# Editing an antibody against a putative methylated DNA-protein cysteine methyltransferase

Target, from Gammaproteobacteria: MNDSQKIYQVLHSIPKGRLCSYGEVAKLAGLPGKARWVGKLLSQLPADSKLPWFRVINAQGKISFPPGSESHSRQLNHLIEEGSADHQGKILWRECRWC

Starting antibody Fv: VH: QVHLQQSGAELLRPGTSVKMSCKASGYTSTYSTVGWTKQRPGHGLEWIGDIFSRSGRTNYNEKFKGKATLTADKSSSTAYMQFSSLTSEDSAIYYCAREPPKPVVRGLLPYWGQGTSVTVSS VL: DIILTQDELSNPVTSGESVSISCRSSKSGFQGIPIIIVNWFLQRPGQSPQLLIYLISNRASGVSDRFSGSGSGTDFTLEISRVKAEDVGVYYCQQVYGDIVTFGGGTKLEIK

The predicted pose of the binder on its target:
């Protein structure tokens, strides 16, 4: 299994309503220290991908896209839908952290 | 050291319900998923569903939707499973299992309870 | 529906022998990517299941290096080298696909 497949397998494993950081995804995939590469890999997913890329946020418990950007809003809406953010847009990092 | 203690054996009549428990000790986090598994005598393991104990969010095997109800009490580190409308087909050992506090993969279940035996007699 | 098929072992195994236990899935990959979460458990007589292998090939903590897992696509294998009396029991494979967890029917290991 190549390195990108290891990352996708970890991504696929993140349960609905749970969250991971980029660094923890890399660590779980056996690729410690590769957090930036995880971010690059997730940014390359097709727009219609069913892999749960949106369950990955930064280590501070925030979406990495600039606040107010369209990408930030799309990811946040996914998190609200799954209950890992509240209806006011607060990400429930402490409560929903899987890894 | 993590330990999962399940409630004791149950002898029940058809048409009734049962609620069994799974209490964790030696566990420093409430961020784990609790899974439930059925095993009839002479048969294999069958996944019923799971619950994320902190949020109460559940996933069910379609076969058990409407039959099983999973709940959790965060303050006591106890998960519950209720079975309704019991029949002889529900006679089985029921196991709870927990993911580690920092899971590696979904379905990674290193911690198992001792099982709860349920017997439904006519 | 996902079905995991595990074949029966045809004969009891001689102590010290190696054995392979198969698990075949009715579905492969998630979203066209050949990623299958496959775990292995041992249930010894009268005991709760014990995790042996996770993510196809990783041994759980405290599990002997006599156990190894492999596979891809729809075909997965648990190998046990130098089989001992303590290995007696039923071996289950488990697959996770989306939010659905499935166990195989089990493979009984007996020693003659």
């Amino acid at each position: 299994m190549n390195d990108s497949q290891k990352i996708y397998q970890v991504l696929h494993s993140i349960p609905k309503g749970r969250l991971c950081s980029y660094g923890e995804v890399a660590k779980l995939a056996g690729l410690p220290g590769k957090a930036r590469w995880v971010g690059k890999l997730l940014s390359q997913l097709p727009a219609d991908s069913k892999l749960p890329w949106f369950r990955v946020i930064n280590a501070q418990g925030k979406i990495s896209f600039p606040p107010g950007s369209e990408s930030h809003s799309r990811q946040l809406n996914h998190l609200i839908e799954e209950g890992s953010a509240d209806h006011q847009g607060k990400i429930l990092w402490r409560e929903c952290r899987w890894c | 050291q993590v330990h999962l203690q399940q409630s004791g054996a149950e002898l029940l009549r058809p048409g009734t319900s049962v609620k069994m428990s799974c209490k964790a000790s030696g566990y420093t986090s409430t961020y784990s998923t609790v899974g439930w598994t059925k095993q009839r005598p002479g048969h294999g393991l069958e996944w019923i569903g799971d619950i994320f104990s902190r949020s109460g969010r559940t996933n069910y095997n379609e076969k058990f939707k409407g039959k099983a109800t999973l709940t959790a009490d965060k303050s006591s580190s106890t998960a519950y499973m209720q079975f309704s409308s019991l029949t002889s087909e529900d006679s089985a050992i029921y196991y709870c299992a927990r993911e580690p506090p920092k899971p590696v993969v979904r379905g990674l279940l290193p911690y198992w309870g001792q099982g709860t035996s349920v017997t439904v007699s006519s | 529906d996902i079905i995991l098929t595990q074949d029966e072992l045809s004969n009891p195994v001689t102590s010290g022998e190696s054995v392979s236990i198969s698990c075949r899935s009715s579905k492969s990959g998630f979203q066209g990517i050949p990623i299958i979460i496959v775990n292995w458990f041992l249930q010894r007589p009268g005991q709760s299941p014990q995790l042996l292998i996770y993510l196809i090939s990783n041994r759980a903590s405290g599990v002997s290096d006599r156990f190894s897992g492999s596979g891809s696509g729809t075909d997965f294998t648990l190998e046990i080298s130098r089989v001992k009396a303590e290995d007696v029991g039923v071996y289950y494979c488990q697959q996770v696909y989306g939010d659905i967890v499935t166990f195989g029917g089990g493979t009984k290991l007996e020693i003659k």

H: and L: mark the antibody's heavy and light chains, each numbered sequentially; unprefixed residues belong to the target. Initially, the light chain meets the helix bearing Tyr8, Gln9, His12 and Ser13, plus the loop from Ser49 to Leu51. The heavy chain reaches Ser13, Pro15, Lys16, Arg18, Glu95 and Trp98.

All structures and binding changes here are computed, not measured. Each variant is built on the baseline, the best design so far.

## H:Pro103Leu + L:Phe30Tyr

Are these edits likely to reinforce the interaction with the target?

Prediction: No, they likely undermine it. In the baseline, H:Pro103 in CDR-H3 rests against Trp98, while L:Phe30 in CDR-L1 touches His12, Lys50 and Leu51. The variant cannot be placed reliably, so its contacts are unknown and neither edit can be singled out.

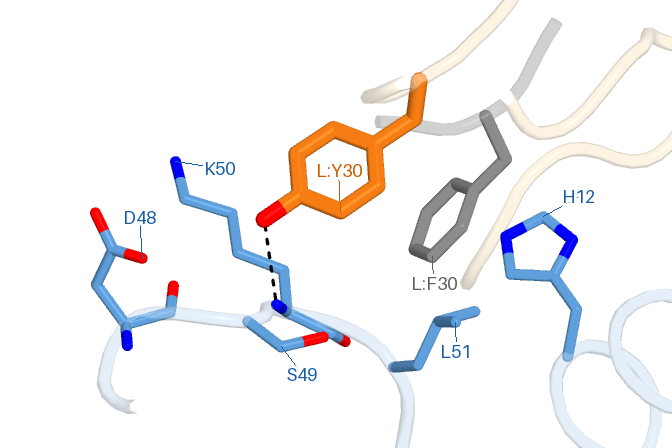
L:Phe30Tyr with His12, Asp48, Ser49, Lys50 and Leu51, showing the old side chain in gray, the new in orange and target residues in blue. These views use one predicted model apiece and draw its polar contacts as dashes; the description keeps to bonds found in a majority of the models.

## H:Arg106Gly

Which binds more strongly, this variant or the baseline?

Prediction: The variant appears far stronger and becomes the baseline. The CDR-H3 arginine lies against Ser13 and Pro15; glycine instead hydrogen-bonds to Ser13 through its backbone. Salt bridges appear from H:Glu99 to Arg18 and H:Arg54 to Glu95, although L:Gln31 loses Ser49. Removing a bulky, charged side chain may let the loop settle against the helix.

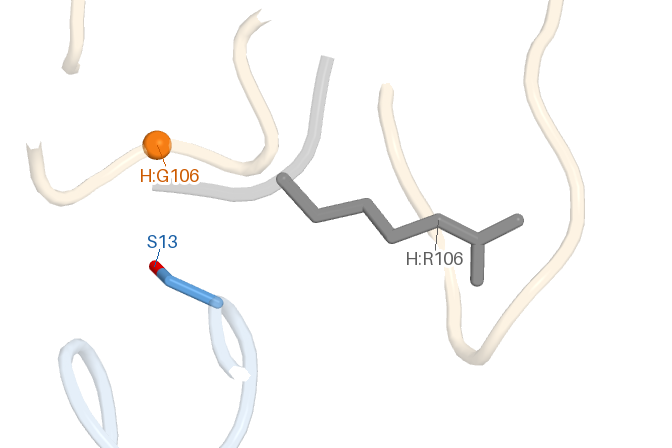
H:Arg106Gly beside Ser13, with the old binder superimposed on the new pose.

## H:Tyr31Asp

Following this edit, how does binding compare with the baseline?

Prediction: It is far worse. Neither residue at this CDR-H1 position keeps steady contact with the target, so the effect seems indirect. The H:Arg54 salt bridge to Glu95 disappears, perhaps disturbed by the added negative charge, and L:Ile35 leaves Tyr8 and Gln9.

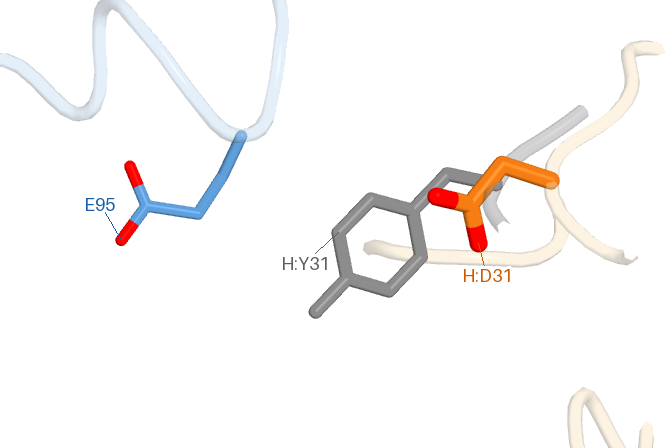
H:Tyr31Asp with Glu95.

## H:Pro103Gln + L:Asp99Asn

Good or bad for binding?

Prediction: Very bad. H:Pro103 now nestles against Leu28, Trp98 and Cys99, while L:Asp99 in CDR-L3 touches Lys16 and forms a salt bridge with Arg55. The variant has no dependable pose. Putting a polar group in a hydrophobic patch and removing the bridge's negative charge could each contribute.

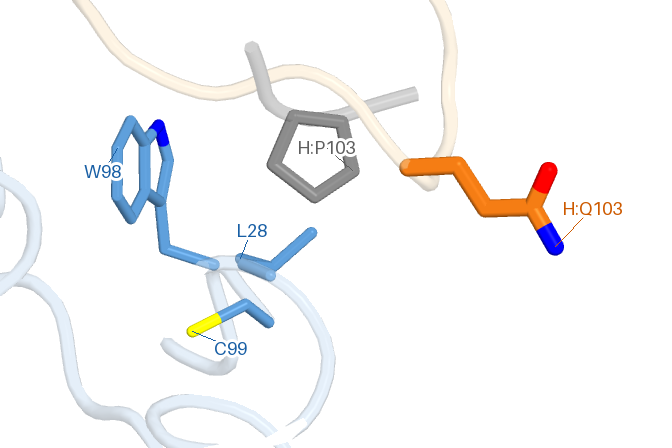
H:Pro103Gln with Leu28, Trp98 and Cys99.

## H:Phe52Met + H:Arg57His

Is this CDR-H2 pair likely to strengthen the interaction?

Prediction: No, it likely weakens it greatly. Methionine keeps phenylalanine's contact with Arg18 but loses Cys96. Histidine touches Lys16, giving up arginine's contact with Glu82 and hydrogen bond to the Glu81 backbone. The salt bridges to Glu95 and Arg55 also vanish. These losses apparently outweigh any relief from removing a positive charge near Lys16.

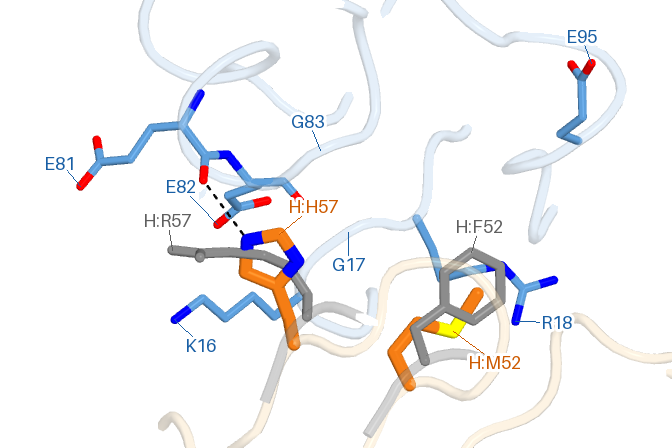
H:Arg57His and H:Phe52Met with Lys16, Gly17, Arg18, Glu81, Glu82, Gly83 and Glu95.

## H:Gly107Arg + L:Phe30Tyr

Ranked against the baseline, which binds more strongly?

Prediction: The variant appears stronger, and both edits carry forward. Where glycine only grazes Ser13, H:Arg107 lies against it and hydrogen-bonds to the backbones of His12, Ser13 and Ile14. Arginine suits the exposed carbonyls at a helix end, which may offset having Arg55 nearby. L:Tyr30 retains His12 and Leu51 and adds a hydrogen bond to the Lys50 backbone. Either edit could drive the gain, which comes despite losing the Glu95 salt bridge.

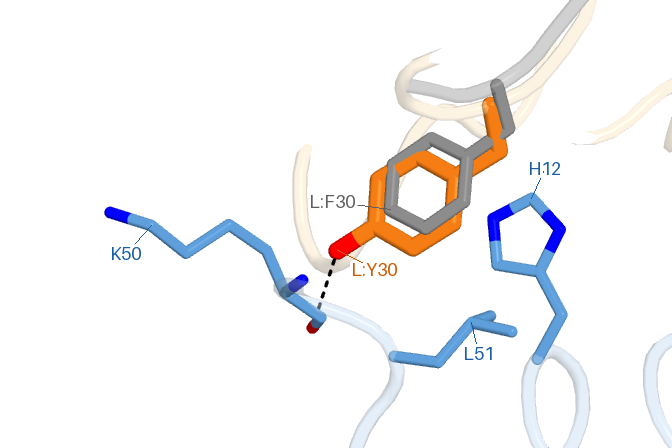
L:Phe30Tyr with His12, Lys50 and Leu51.

## H:Asn59Val + H:Pro103Phe

With these edits, how does the binder compare with the baseline?

Prediction: It binds far worse. H:Asn59 in CDR-H2 ordinarily touches Lys16, and H:Pro103 touches Trp98 and Cys99. No trustworthy pose emerges for the replacements. Phenylalanine is hydrophobic but lacks proline's backbone constraint, a possible cost that cannot be separated from the valine's effect.

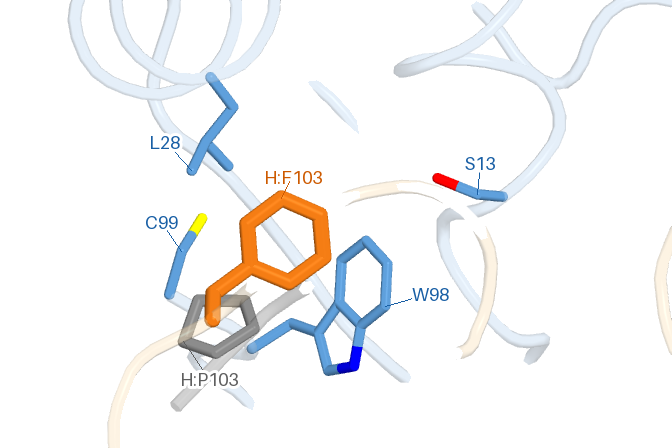
H:Pro103Phe with Ser13, Leu28, Trp98 and Cys99.

## H:Pro103Tyr + H:Gly106Gln

Is this pair good or bad for binding?

Prediction: Very bad. The edits replace the proline against Trp98 and Cys99 and the glycine bonded to Ser13, leaving the binder's placement uncertain. Glutamine may bring back the crowding suspected with H:Arg106, while tyrosine may alter the loop's shape.

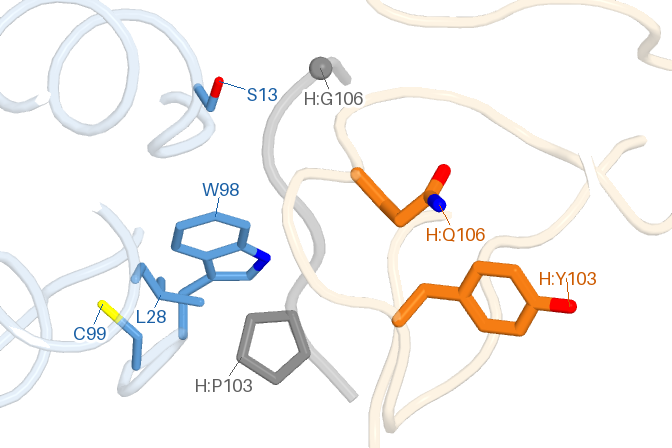
H:Pro103Tyr and H:Gly106Gln with Ser13, Leu28, Trp98 and Cys99, the variant overlaid on the earlier design's pose.

## H:Val105Arg + L:Tyr30Ile

Are these edits likely to reinforce the interaction?

Prediction: No, they likely undermine it. H:Arg105 in CDR-H3 keeps valine's contacts with Gln9 and Val10 and adds a hydrogen bond to Gln9. L:Ile30 preserves tyrosine's packing but not its bond to Lys50. CDR-H2 also loses contacts with Arg94 and Gly83. Holding a charge against nonpolar Val10 may cost more than the new bond returns.

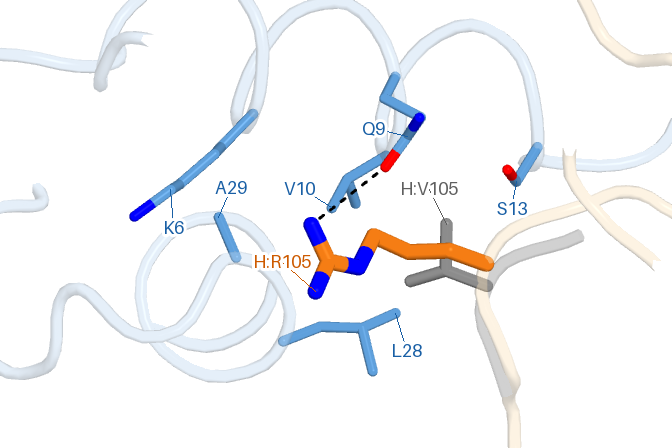
H:Val105Arg with Lys6, Gln9, Val10, Ser13, Leu28 and Ala29.

## L:Ile33Thr + L:Ile37Trp

Which binds more strongly, this CDR-L1 variant or the baseline?

Prediction: The baseline appears stronger. Threonine gives up L:Ile33's contacts with Tyr8 and Leu51. Tryptophan extends L:Ile37's reach from His12 to Ser13 and Gln9, hydrogen-bonding to the latter, but H:Val105 loses Val10 and L:Tyr30 loses its Lys50 bond. The larger ring apparently cannot compensate for what is lost.

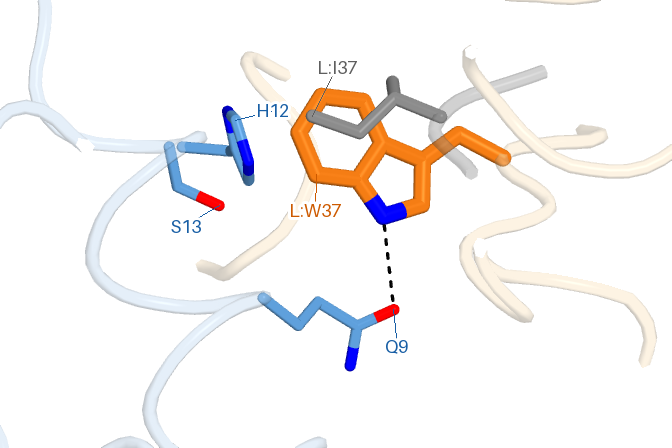
L:Ile37Trp with Gln9, His12 and Ser13.

## H:Pro103Val + L:Leu55Ser

Following these edits, how does binding compare with the baseline?

Prediction: It is far worse. Valine touches Trp98 and Cys99 just as proline does, whereas the small serine in CDR-L2 only brushes Gln9, which leucine rests against. CDR-H2 loses contacts with Lys16, Gly83 and Arg94. Less cover for Gln9, a looser CDR-H3, or both may be responsible.

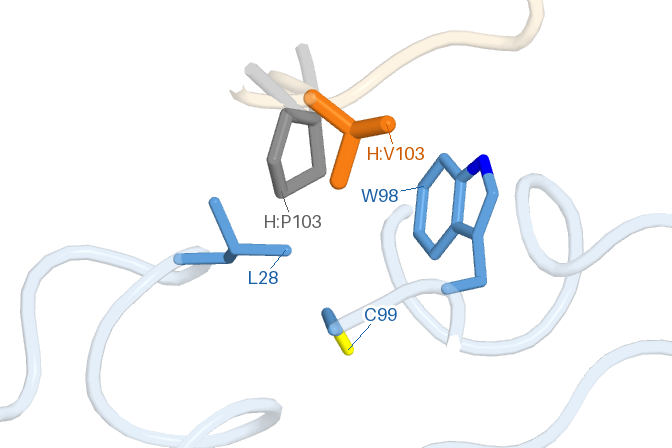
H:Pro103Val with Leu28, Trp98 and Cys99.

## L:Tyr30Ile + L:Tyr97Phe

Good or bad for binding?

Prediction: Good, and both edits enter the baseline. L:Ile30 still touches His12, Lys50 and Leu51, without the Lys50 hydrogen bond. At L:97 in CDR-L3, either ring only skims His12. H:Pro103 regains Leu28, while L:Ile33 loses Leu51. These contacts do not clearly explain the gain. Since L:Ile30 is acceptable here, H:Arg105 looks the likelier cause of the earlier setback when they were paired.

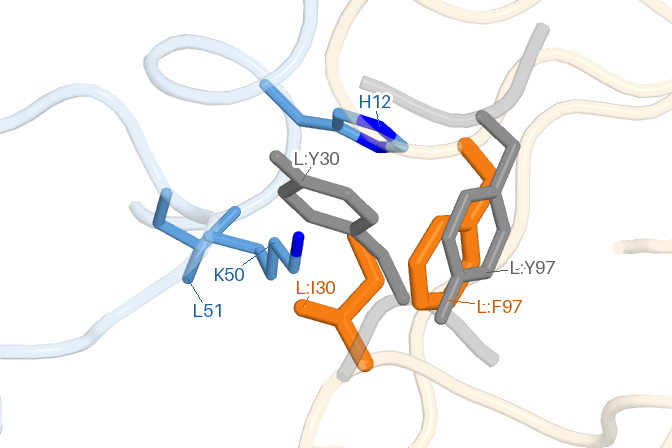
L:Tyr30Ile and L:Tyr97Phe with His12, Lys50 and Leu51.

## H:Phe52Ile + L:Ile37Leu

Is the interaction likely to be reinforced by this pair?

Prediction: No, it is likely much weakened. H:Ile52 keeps Arg18 and adds Gly17, and L:Leu37 keeps His12. However, L:Ile35 loses Gln5, L:Leu55 loses Gln9, and the L:Ile36 backbone no longer bonds to Gln9. Changed branching may shift CDR-L1, and an aliphatic chain may suit Arg18 less than an aromatic face does.

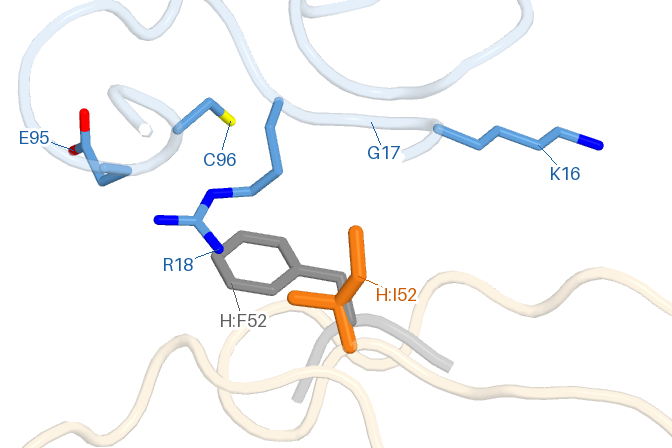
H:Phe52Ile with Lys16, Gly17, Arg18, Glu95 and Cys96.

## H:Phe52Tyr + H:Val105Asn

How does this variant rank against the baseline?

Prediction: The baseline binds more strongly. Tyrosine retains the Arg18 contact. Asparagine retains Gln9 and Val10 and adds a hydrogen bond to Ser13, but H:Pro103 loses Leu28. Both edits add polar groups, and the cost of shedding their water may exceed the benefit.

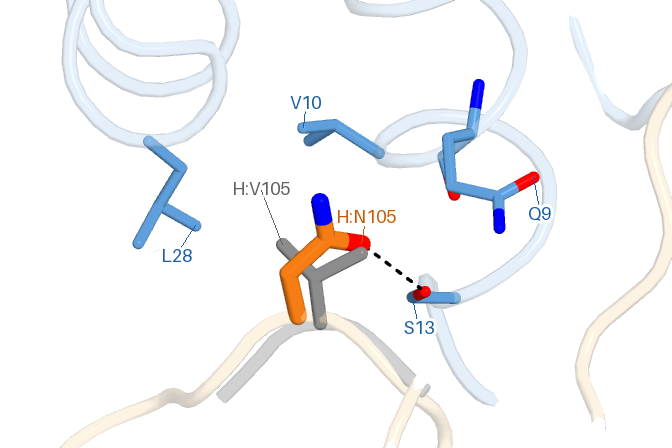
H:Val105Asn with Gln9, Val10, Ser13 and Leu28.

## H:Thr58Tyr + L:Phe97Arg

After these edits, how does the binder compare with the baseline?

Prediction: It binds comparably, so the baseline stays. Before and after, H:58 in CDR-H2 hardly reaches Lys16, and L:97 hardly reaches His12. The Glu95 salt bridge returns, while the Leu28 contact and a hydrogen bond to Glu82 go. These peripheral positions seem tolerant, though opposing effects could cancel.

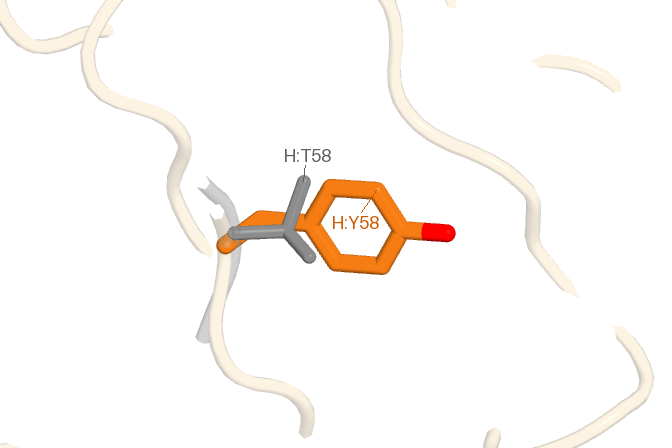
H:Thr58Tyr, with no target residue near enough to be drawn.

## The resulting design

The best design carries H:Arg106Gly + H:Gly107Arg + L:Phe30Ile + L:Tyr97Phe. It has a confidently modelled interface and is predicted to bind far better than the start.

Sequence: VH: QVHLQQSGAELLRPGTSVKMSCKASGYTSTYSTVGWTKQRPGHGLEWIGDIFSRSGRTNYNEKFKGKATLTADKSSSTAYMQFSSLTSEDSAIYYCAREPPKPVVGRLLPYWGQGTSVTVSS VL: DIILTQDELSNPVTSGESVSISCRSSKSGIQGIPIIIVNWFLQRPGQSPQLLIYLISNRASGVSDRFSGSGSGTDFTLEISRVKAEDVGVYYCQQVFGDIVTFGGGTKLEIK

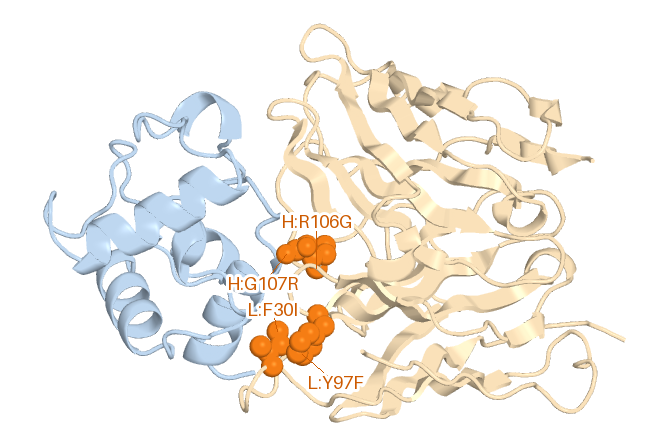
The final complex, with the target pale blue, the binder pale orange and side chains differing from the start as orange spheres.

## What this target wants

The predictions favor a CDR-H3 fitted closely to the helix around Ser13. Glycine at H:106 has the clearest support, being the only improvement made by a lone edit. Beside it, they favor arginine at H:107 for backbone hydrogen bonds, nonpolar valine at H:105 against Val10, and proline at H:103 against Leu28, Trp98 and Cys99. Every variant replacing that proline fares worse, although each carries a second edit.

In the light chain, they favor hydrophobic residues at L:30, L:33, L:35, L:37 and L:55, covering Tyr8, Gln9, His12 and Leu51. Around Arg18 and Arg55, the favored design keeps H:Phe52 against Arg18 and pairs the two arginines with the acidic H:Glu99 and L:Asp99, respectively.

The predictions argue against bulk at H:106, aspartate at H:31 and, more tentatively, trading hydrophobic packing for polar side chains, even when those add a hydrogen bond.